The target was a CSN8/PSMD8/EIF3K domain-containing protein from Endopterygota, with this sequence: MAEAMKQTVGSMLKGIERYNPDNLPTLERYVEVQSRENSYDLEANLAVLKLYQFNPLSFNIDITCQILLKALTNLPHTDFILCKCLLYDKQKKSKEI

The starting binder was a nanobody of 125 residues: QVQLVESGGGSVQAGGSLRLSCAASGTTASDYSVGWFRQAPGKEREGVAALQPEFELTYYADSVKGRFTVSLDNAKNTVYLQMNSLKPEDTALYYCAARKDFNGRKLRPERYDYWGQGTQVTVSA

A model of the two together, with the target as the first chain:
């Protein structure tokens, strides 16, 4: 269940672990579960986007699309804007290199 | 108390197959990350495969990808390692291990709390 996963994911968002790219597989699966179980965890989803920001070789377009779609379909609309700002700045810089 | 008992080791010719079993007791294996590790003579223990059942995730060392498969049978509370296309360099003492903390890499032996006794796998050329 997404609730049990939330406890595990919560430990990955604390302290320095939120910057550990080795947690990406677990966090990415949690993004996928949110779509299936109609749940929404913005903090975890932003953590994924932040990890991509600092680890560009780990970027996953399918997961990113799921995060954006989930943010767009949930209130408040500021969530989608925040996700978009994180992606736009890094994606633009990556392409210009 | 969490206990892990490996079985299914043995001798096989190169190209052969074996299936290792890790029977868990004192807990539910699906509540843990369960990993398989191996140690060849004169070498350090290395991660082979791991399973994170709650998230339906599996992890494999590059040297075994496509040849080994890790799985869980919840009814038997047993984790399996199916080993196909075995090579002499797969010869080692294989251990099952479990951890509750899911942070970081899953194939690092120092992160695991509970260990089995090991089962020997020998692959002859």
């Amino acid at each position: 269940m997404a609730e049990a996963m939330k406890q595990t994911v919560g430990s990955m968002l604390k302290g320095i672990e939120r910057y550990n790219p080795d947690n990406l597989p677990t966090l990415e699966r949690y993004v996928e579960v949110q779509s299936r179980e109609n749940s929404y965890d913005l903090e975890a989803n932003l953590a994924v986007l932040k990890l991509y920001q600092f680890n560009p070789l780990s970027f996953n377009i399918d997961i990113t699309c799921q995060i954006l779609l989930k943010a767009l379909t949930n209130l408040p609309h500021t969530d989608f804007i925040l996700c978009k700002c994180l992606l736009y700045d890094k994606q633009k810089k990556s392409k210009e290199i | 108390q969490v206990q892990l008992v490996e079985s299914g080791g043995g001798s096989v010719q190169a190209g052969g197959s074996l299936r290792l079993s890790c029977a868990a007791s004192g807990t539910t294996a699906s509540d843990y990350s369960v990993g398989w590790f191996r140690q060849a003579p004169g070498k350090e223990r290395e991660g082979v495969a791991a399973l994170q059942p709650e998230f339906e995730l599996t992890y494999y060392a590059d040297s075994v990808k496509g040849r080994f498969t890790v799985s869980l049978d919840n009814a038997k509370n047993t984790v399996y390692l199916q080993m196909n296309s075995l090579k002499p360099e797969d010869t080692a003492l294989y251990y099952c291990a479990a951890r509750k903390d899911f942070n970081g890499r899953k194939l690092r032996p120092e992160r695991y709390d509970y260990w089995g006794q090991g089962t020997q796998v020998t692959v002859s050329a």

The site was a mostly helical surface, including target residues Ala4, Met5, Thr8 and Val9, then Glu17, and a stretch from Asp22 to Arg36. The binder's CDR2 loop lay across Met5, Thr8, Pro25, Thr26 and Arg29, while its CDR3 loop reached from Thr8 and Met12 to Asp22 and Asn23. Numbering is sequential along each chain and follows no antibody convention. All structures were computer models, and every effect on binding was predicted from them, not measured.

## Design 1: N103S+R105Y

The bottom line on N103S+R105Y was much poorer predicted binding than for the starting design. Binder Asn103 had hydrogen bonded to target Ser11 and Asn23 and rested against Met12 and Glu17, while binder Arg105 had formed a salt bridge with target Asp22. The variant could not be placed reliably on the target. Serine has less reach and tyrosine has no positive charge, so either mutation could have loosened CDR3.

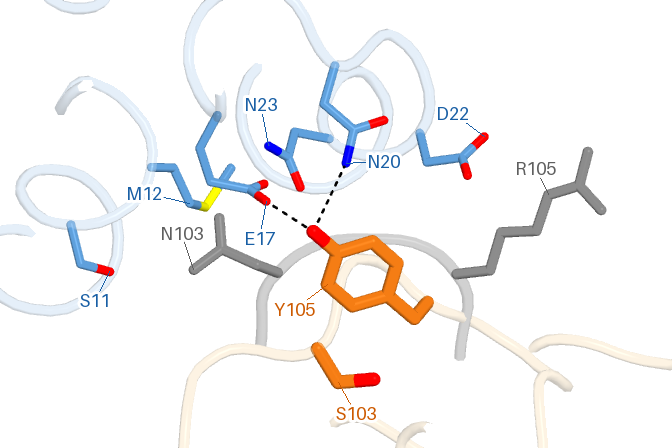
N103S+R105Y near target Ser11, Glu17, Asp22 and Asn23, with old side chains in gray, new ones in orange and target residues in blue. Throughout, dashed lines are the polar contacts of just the one model drawn; the text goes by what most predictions agree on, which may be fewer bonds.

## Design 2: E56Y+F102L

The E56Y+F102L variant's engagement with the target was predicted to fade sharply. Binder Glu56 had made a backbone hydrogen bond to target Arg29, and binder Phe102 had leaned on target Thr8. No dependable bound arrangement emerged afterwards. Removing a negative charge near an arginine may have been costly, but the two mutations could not be judged separately.

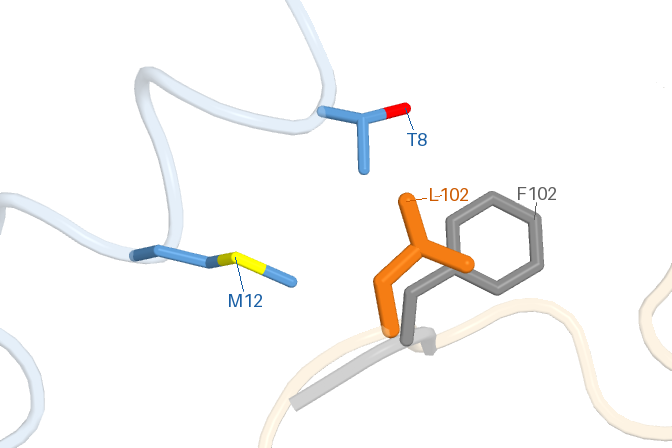
F102L beside target Thr8 and Met12, with the variant overlaid on the earlier design's pose.

## Design 3: G104S

G104S seemed to hurt modelled binding severely. The backbone of binder Gly104 had hydrogen bonded to target Asn23, and with serine there the binder's position became uncertain. Glycine fits tight spaces and allows backbone angles that other residues resist, so even a small side chain may have disturbed this close approach.

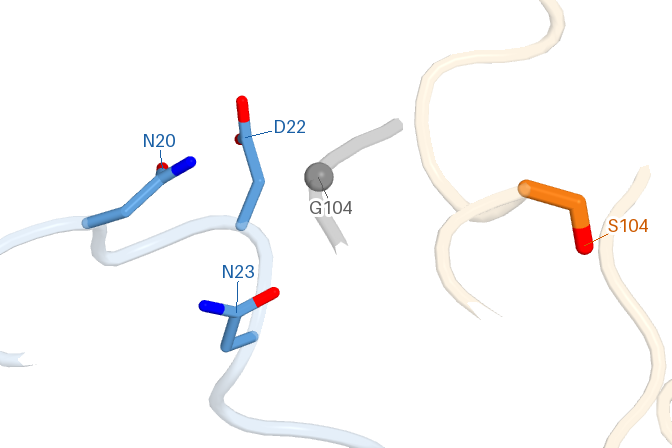
G104S superimposed on the earlier pose, near target Asn20, Asp22 and Asn23.

## Design 4: G104Q+K106H

For G104Q+K106H, the prediction came down to far poorer binding, leaving the starting design as the best so far. Binder Lys106 had only grazed target Thr26, whereas Gly104 had supplied the backbone bond to target Asn23. The new model was too uncertain to show contacts. Crowding by glutamine at 104 would fit the G104S result, although the histidine may also have contributed.

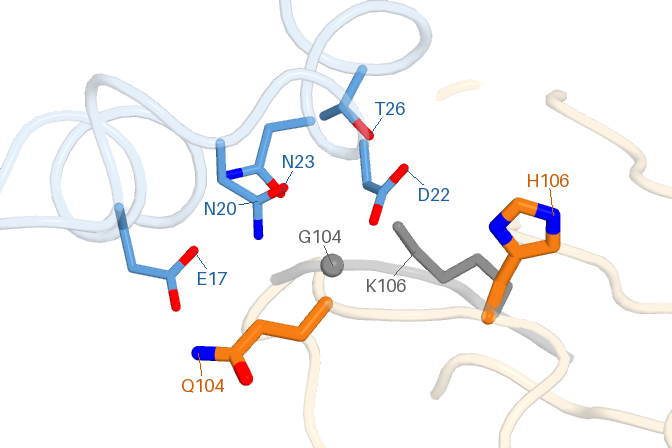
G104Q+K106H laid over the earlier pose, with target Glu17, Asn20, Asp22, Asn23 and Thr26.

## Design 5: Q52Y

With Q52Y, computed engagement with the target fell steeply. Binder Gln52 had hydrogen bonded to target Thr26, and the tyrosine variant found no convincing fit. Tyrosine can also form hydrogen bonds, but its hydroxyl sits at the end of a large, rigid ring, which probably could not stand in for a flexible amide here.

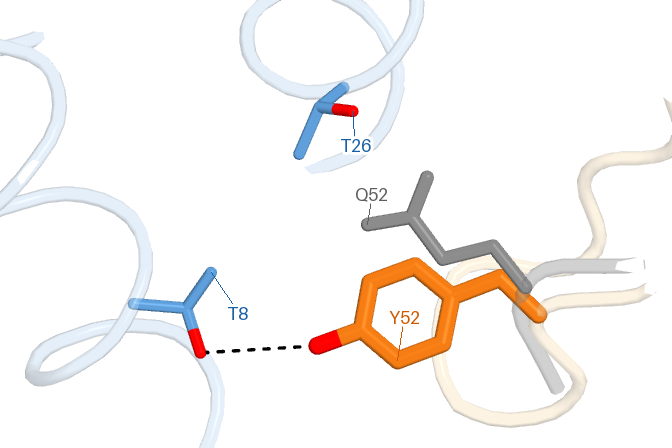
Q52Y with target Thr8 and Thr26.

## Design 6: E54R+R105K

E54R+R105K appeared to help predicted binding, and both mutations were carried forward in the new best design so far. Binder Glu54 had lain against target Ala4 and Met5 and hydrogen bonded to the Met5 backbone, whereas Arg54 only brushed those residues. In CDR3, Lys105 kept the packing and salt bridge that arginine had made with target Asp22, as suited an exchange between positive side chains. The contacts did not explain the gain, and neither mutation could be credited alone.

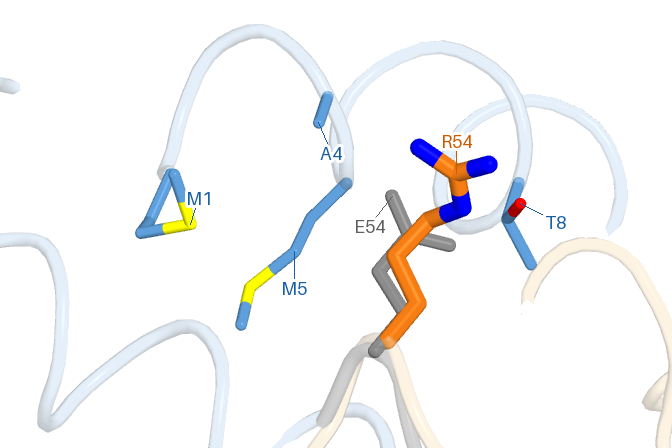
E54R beside target Met1, Ala4, Met5 and Thr8.

## Design 7: F102V+G104S

The verdict on F102V+G104S was much weaker expected binding than for the best design so far. The mutations altered the binder side chain that touched target Thr8 and the glycine that bonded to target Asn23, and no trustworthy complex resulted. G104S had already been very damaging by itself, so this design said little about valine at 102.

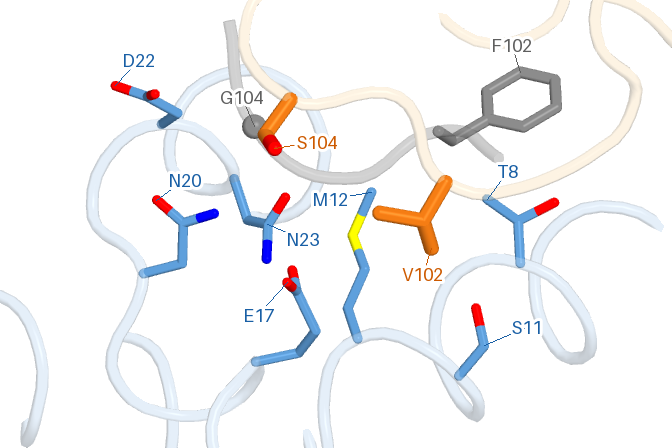
F102V+G104S among target residues including Thr8, Met12, Asp22 and Asn23.

## Design 8: N103S

The N103S variant's hold on the target was predicted to weaken. In the best design so far, binder Asn103 sat against target Glu17 and Asn23 and hydrogen bonded to Asn23. Ser103 still touched Glu17 and formed a hydrogen bond to it, but no longer engaged Asn23. The bond to Glu17 was apparently an inadequate substitute, suggesting that the longer amide mattered for its reach to Asn23.

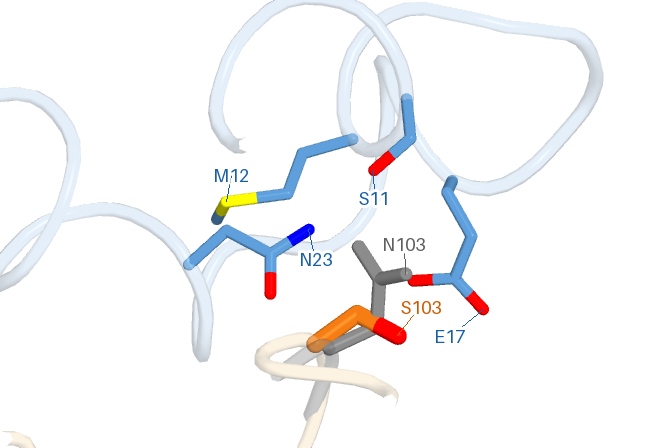
N103S with target Ser11, Met12, Glu17 and Asn23.

## Design 9: F55Y

F55Y looked very harmful to computed binding. Binder Phe55 had nestled among target Met5, Thr8, Val9, Thr26 and Arg29, with a backbone hydrogen bond to Arg29. Tyrosine added only a hydroxyl, yet left the binder without a well-defined placement. The ring probably occupied a snug, largely nonpolar hollow with no room or hydrogen-bonding partner for that extra group.

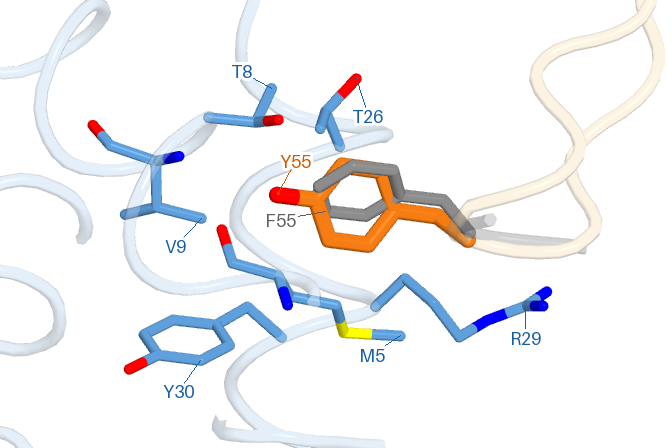
F55Y overlaid on the earlier pose, among target Met5, Thr8, Val9, Thr26, Arg29 and Tyr30.

## Design 10: N103D

The net result of N103D was far poorer predicted binding. Aspartate is nearly the same shape as the binder asparagine that had contacted target Glu17 and Asn23, but the variant gave no credible docked structure. The likely reasons were chemical: a carboxylate cannot donate a hydrogen bond to Asn23, and its negative charge would be repelled by Glu17.

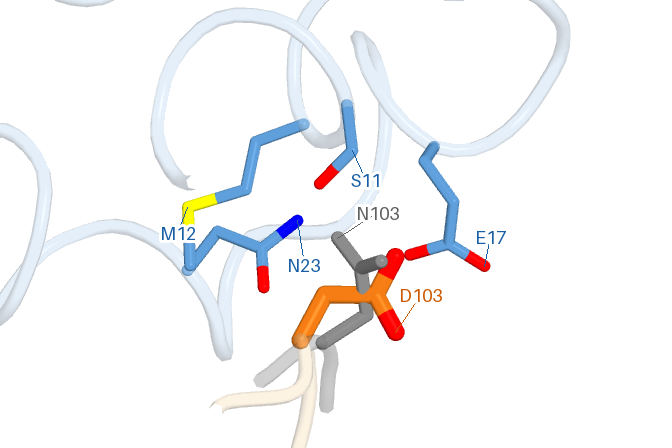
N103D near target Ser11, Met12, Glu17 and Asn23.

## Design 11: N103S+R111E

Modelled engagement of the N103S+R111E variant dropped heavily, and its position on the target was unresolved. N103S alone had cost the bond to target Asn23 with a milder penalty, so R111E seemed to add harm in this pairing. Binder Arg111 had made no consistent target contact. Reversing its charge might have changed the shape of CDR3, but the contacts offered no explanation.

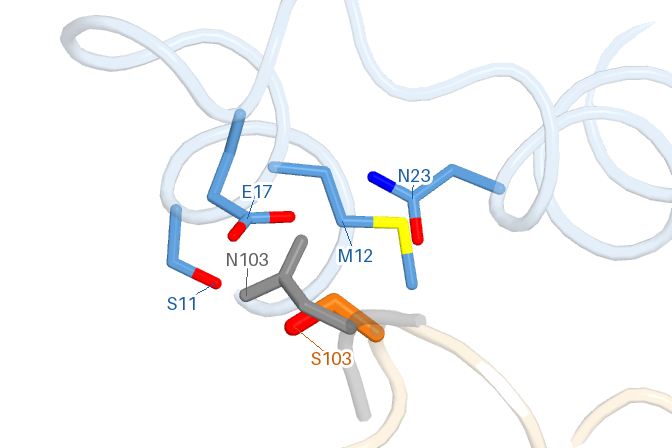
The N103S mutation of this pair, beside target Ser11, Met12, Glu17 and Asn23.

## Design 12: S33V

S33V seemed to benefit predicted binding, and it joined E54R+R105K in the best design so far. Binder position 33 lay in CDR1, where neither serine nor valine touched the target consistently, so direct contact did not account for the improvement. The branched, nonpolar valine may have supported the neighbouring binding loops, though that remained a conjecture.

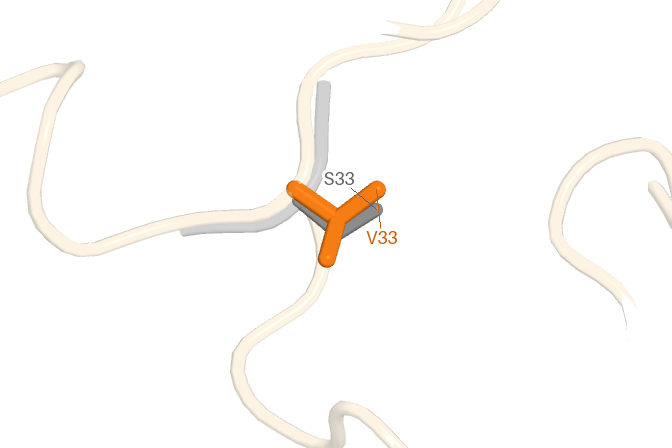
S33V in the binder, with no target residue close enough to be drawn.

## Design 13: R54E+F55L

The bottom line on R54E+F55L was a large loss of computed binding. Binder Arg54 had been only lightly in touch with target Ala4 and Met5, while Phe55 had filled the space between target Met5, Val9, Thr26 and their neighbours. No reliable interface was obtained. Leucine may have been too small and the wrong shape to replace the flat ring, but the return to glutamate also undid part of an earlier gainful pair, so the blame could not be divided.

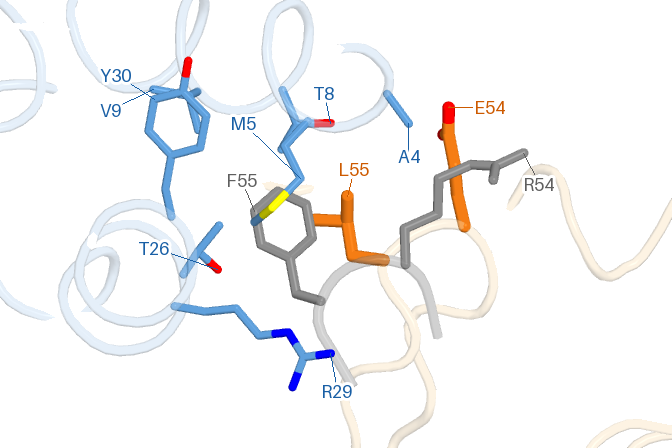
R54E+F55L with target residues including Ala4, Met5, Val9, Thr26 and Arg29.

## Design 14: Y59E+G104D

The Y59E+G104D variant's engagement was expected to diminish greatly. Binder Tyr59 had by then only skimmed target Pro25 and Thr26, while Gly104 still bonded to target Asn23. The variant did not settle into a clear binding mode. Aspartate at 104 added both bulk and a negative charge near target Asp22, a plausible cause given the other glycine replacements, although Y59E was never tried alone.

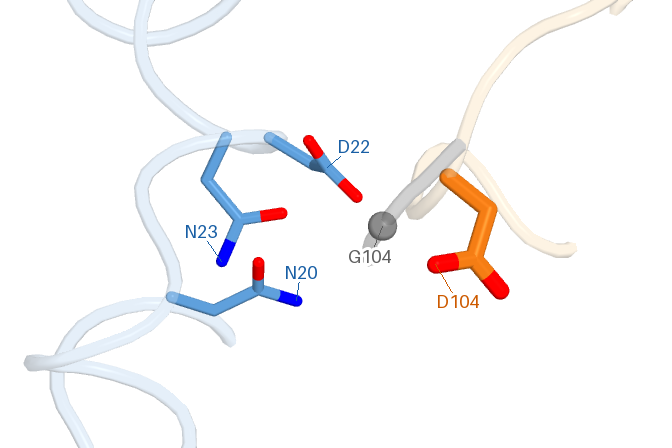
G104D near target Asn20, Asp22 and Asn23.

## Design 15: F102Q

F102Q appeared to strengthen modelled binding and was kept, making this the best design so far. Binder Gln102 rested on target Thr8 as phenylalanine had, so that contact did not require an aromatic ring. Elsewhere, binder Arg54 gained a hydrogen bond to Thr8, and binder Lys105 lost its salt bridge with target Asp22 while staying against it. A slimmer, polar neighbour may have given Arg54 better access to the threonine hydroxyl.

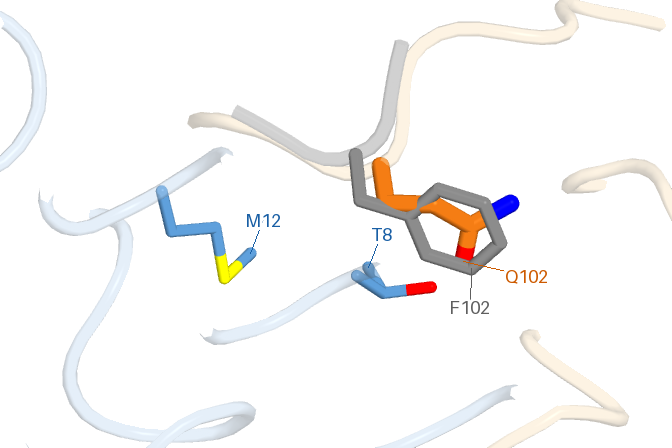
F102Q beside target Thr8 and Met12.

## Design 16: F55S

For F55S, the upshot was much poorer predicted binding. Serine could offer little of the broad surface that binder Phe55 had presented to target Met5, Thr8, Val9, Thr26 and Arg29, and the complex could no longer be modelled with confidence. Together with F55Y, this suggested a hollow that needed to be filled closely by something nonpolar.

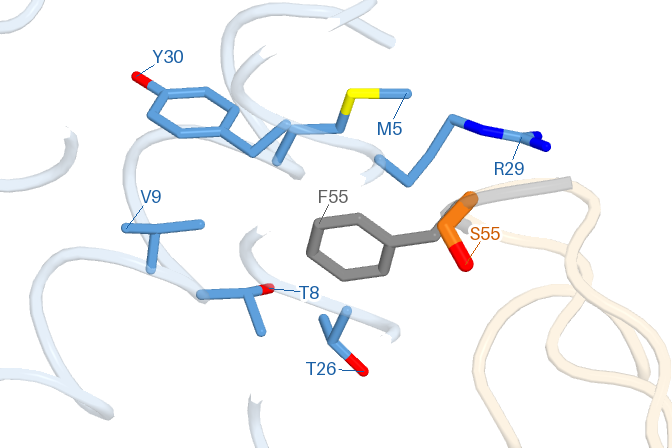
F55S superimposed on the earlier pose, among target Met5, Thr8, Val9, Thr26, Arg29 and Tyr30.

## Design 17: K105Q

The K105Q variant's grip on the target was predicted to slacken drastically. Binder Lys105 had still lain against target Asp22, and neutral glutamine yielded no dependable placement. Even without a salt bridge, a positive charge near this acidic residue probably remained useful. That reading also fitted the tolerance of both arginine and lysine, and the poor showing of the pair containing R105Y.

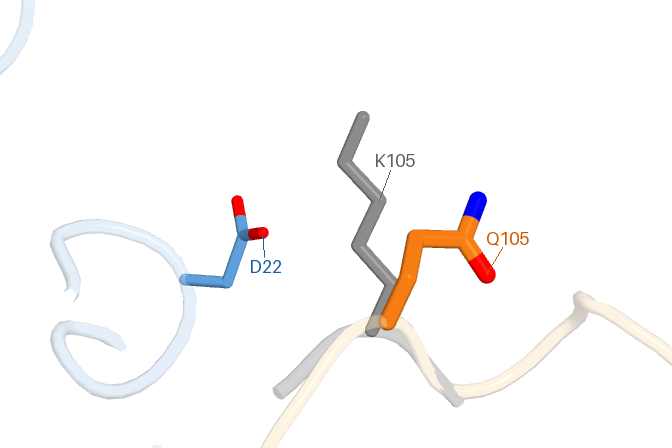
K105Q laid over the earlier pose, next to target Asp22.

## Design 18: E56G

E56G seemed to damage computed binding badly and was not kept. In the best design so far, binder Glu56 made a backbone hydrogen bond to target Arg29 and a salt bridge with target Arg36. Gly56 retained only a glancing contact with Arg29, and over in CDR3, binder Asn103 lost its hydrogen bond to target Asn23. Removing the charge and freeing the backbone may together have shifted how the whole binder sat.

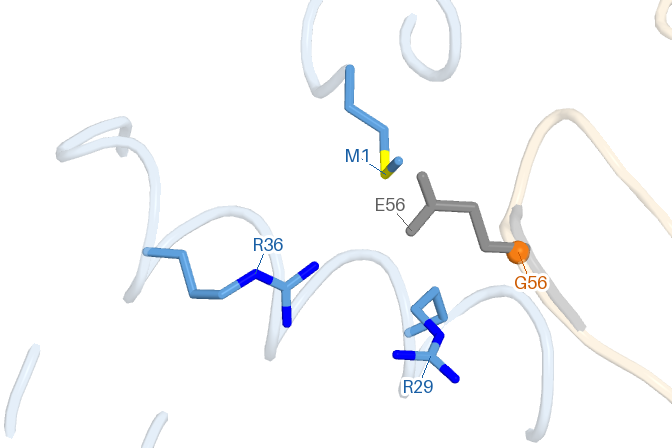
E56G with target Met1, Arg29 and Arg36.

## The interface as a whole

The best design overall was design 15, carrying S33V+E54R+F102Q+R105K. It was predicted to bind far better than the starting nanobody, and its interface was modelled with confidence.

Its sequence was: QVQLVESGGGSVQAGGSLRLSCAASGTTASDYVVGWFRQAPGKEREGVAALQPRFELTYYADSVKGRFTVSLDNAKNTVYLQMNSLKPEDTALYYCAARKDQNGKKLRPERYDYWGQGTQVTVSA

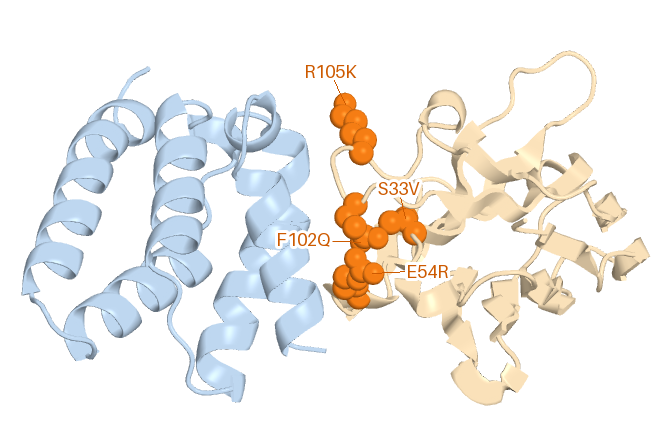
The whole final complex, with the target in pale blue, the binder in pale orange and the side chains that differ from the start as orange spheres.

In CDR2, the predictions favored phenylalanine at binder position 55, seated among target Met5, Thr8, Val9, Thr26 and Arg29. Around it, they favored a flexible amide at 52 to hydrogen bond with target Thr26, and an acidic residue at 56 to pair with target Arg36 while its backbone held Arg29. Binder Leu57 also lay against Arg29 but was never varied.

In CDR3, they favored asparagine at 103 and glycine at 104, both bonded to target Asn23, followed by a positive side chain at 105 beside target Asp22. Glutamine was preferred to phenylalanine at 102, next to target Thr8. Binder Arg54 also reached Thr8 in the end, though its own contribution was never isolated, and valine at 33 helped without steady target contact.

The changes to avoid, by these predictions, were a hydroxylated or smaller side chain at 55, a bulky ring at 52, a shorter or acidic residue at 103, a side chain at 104, and loss of the charge at 56 or 105.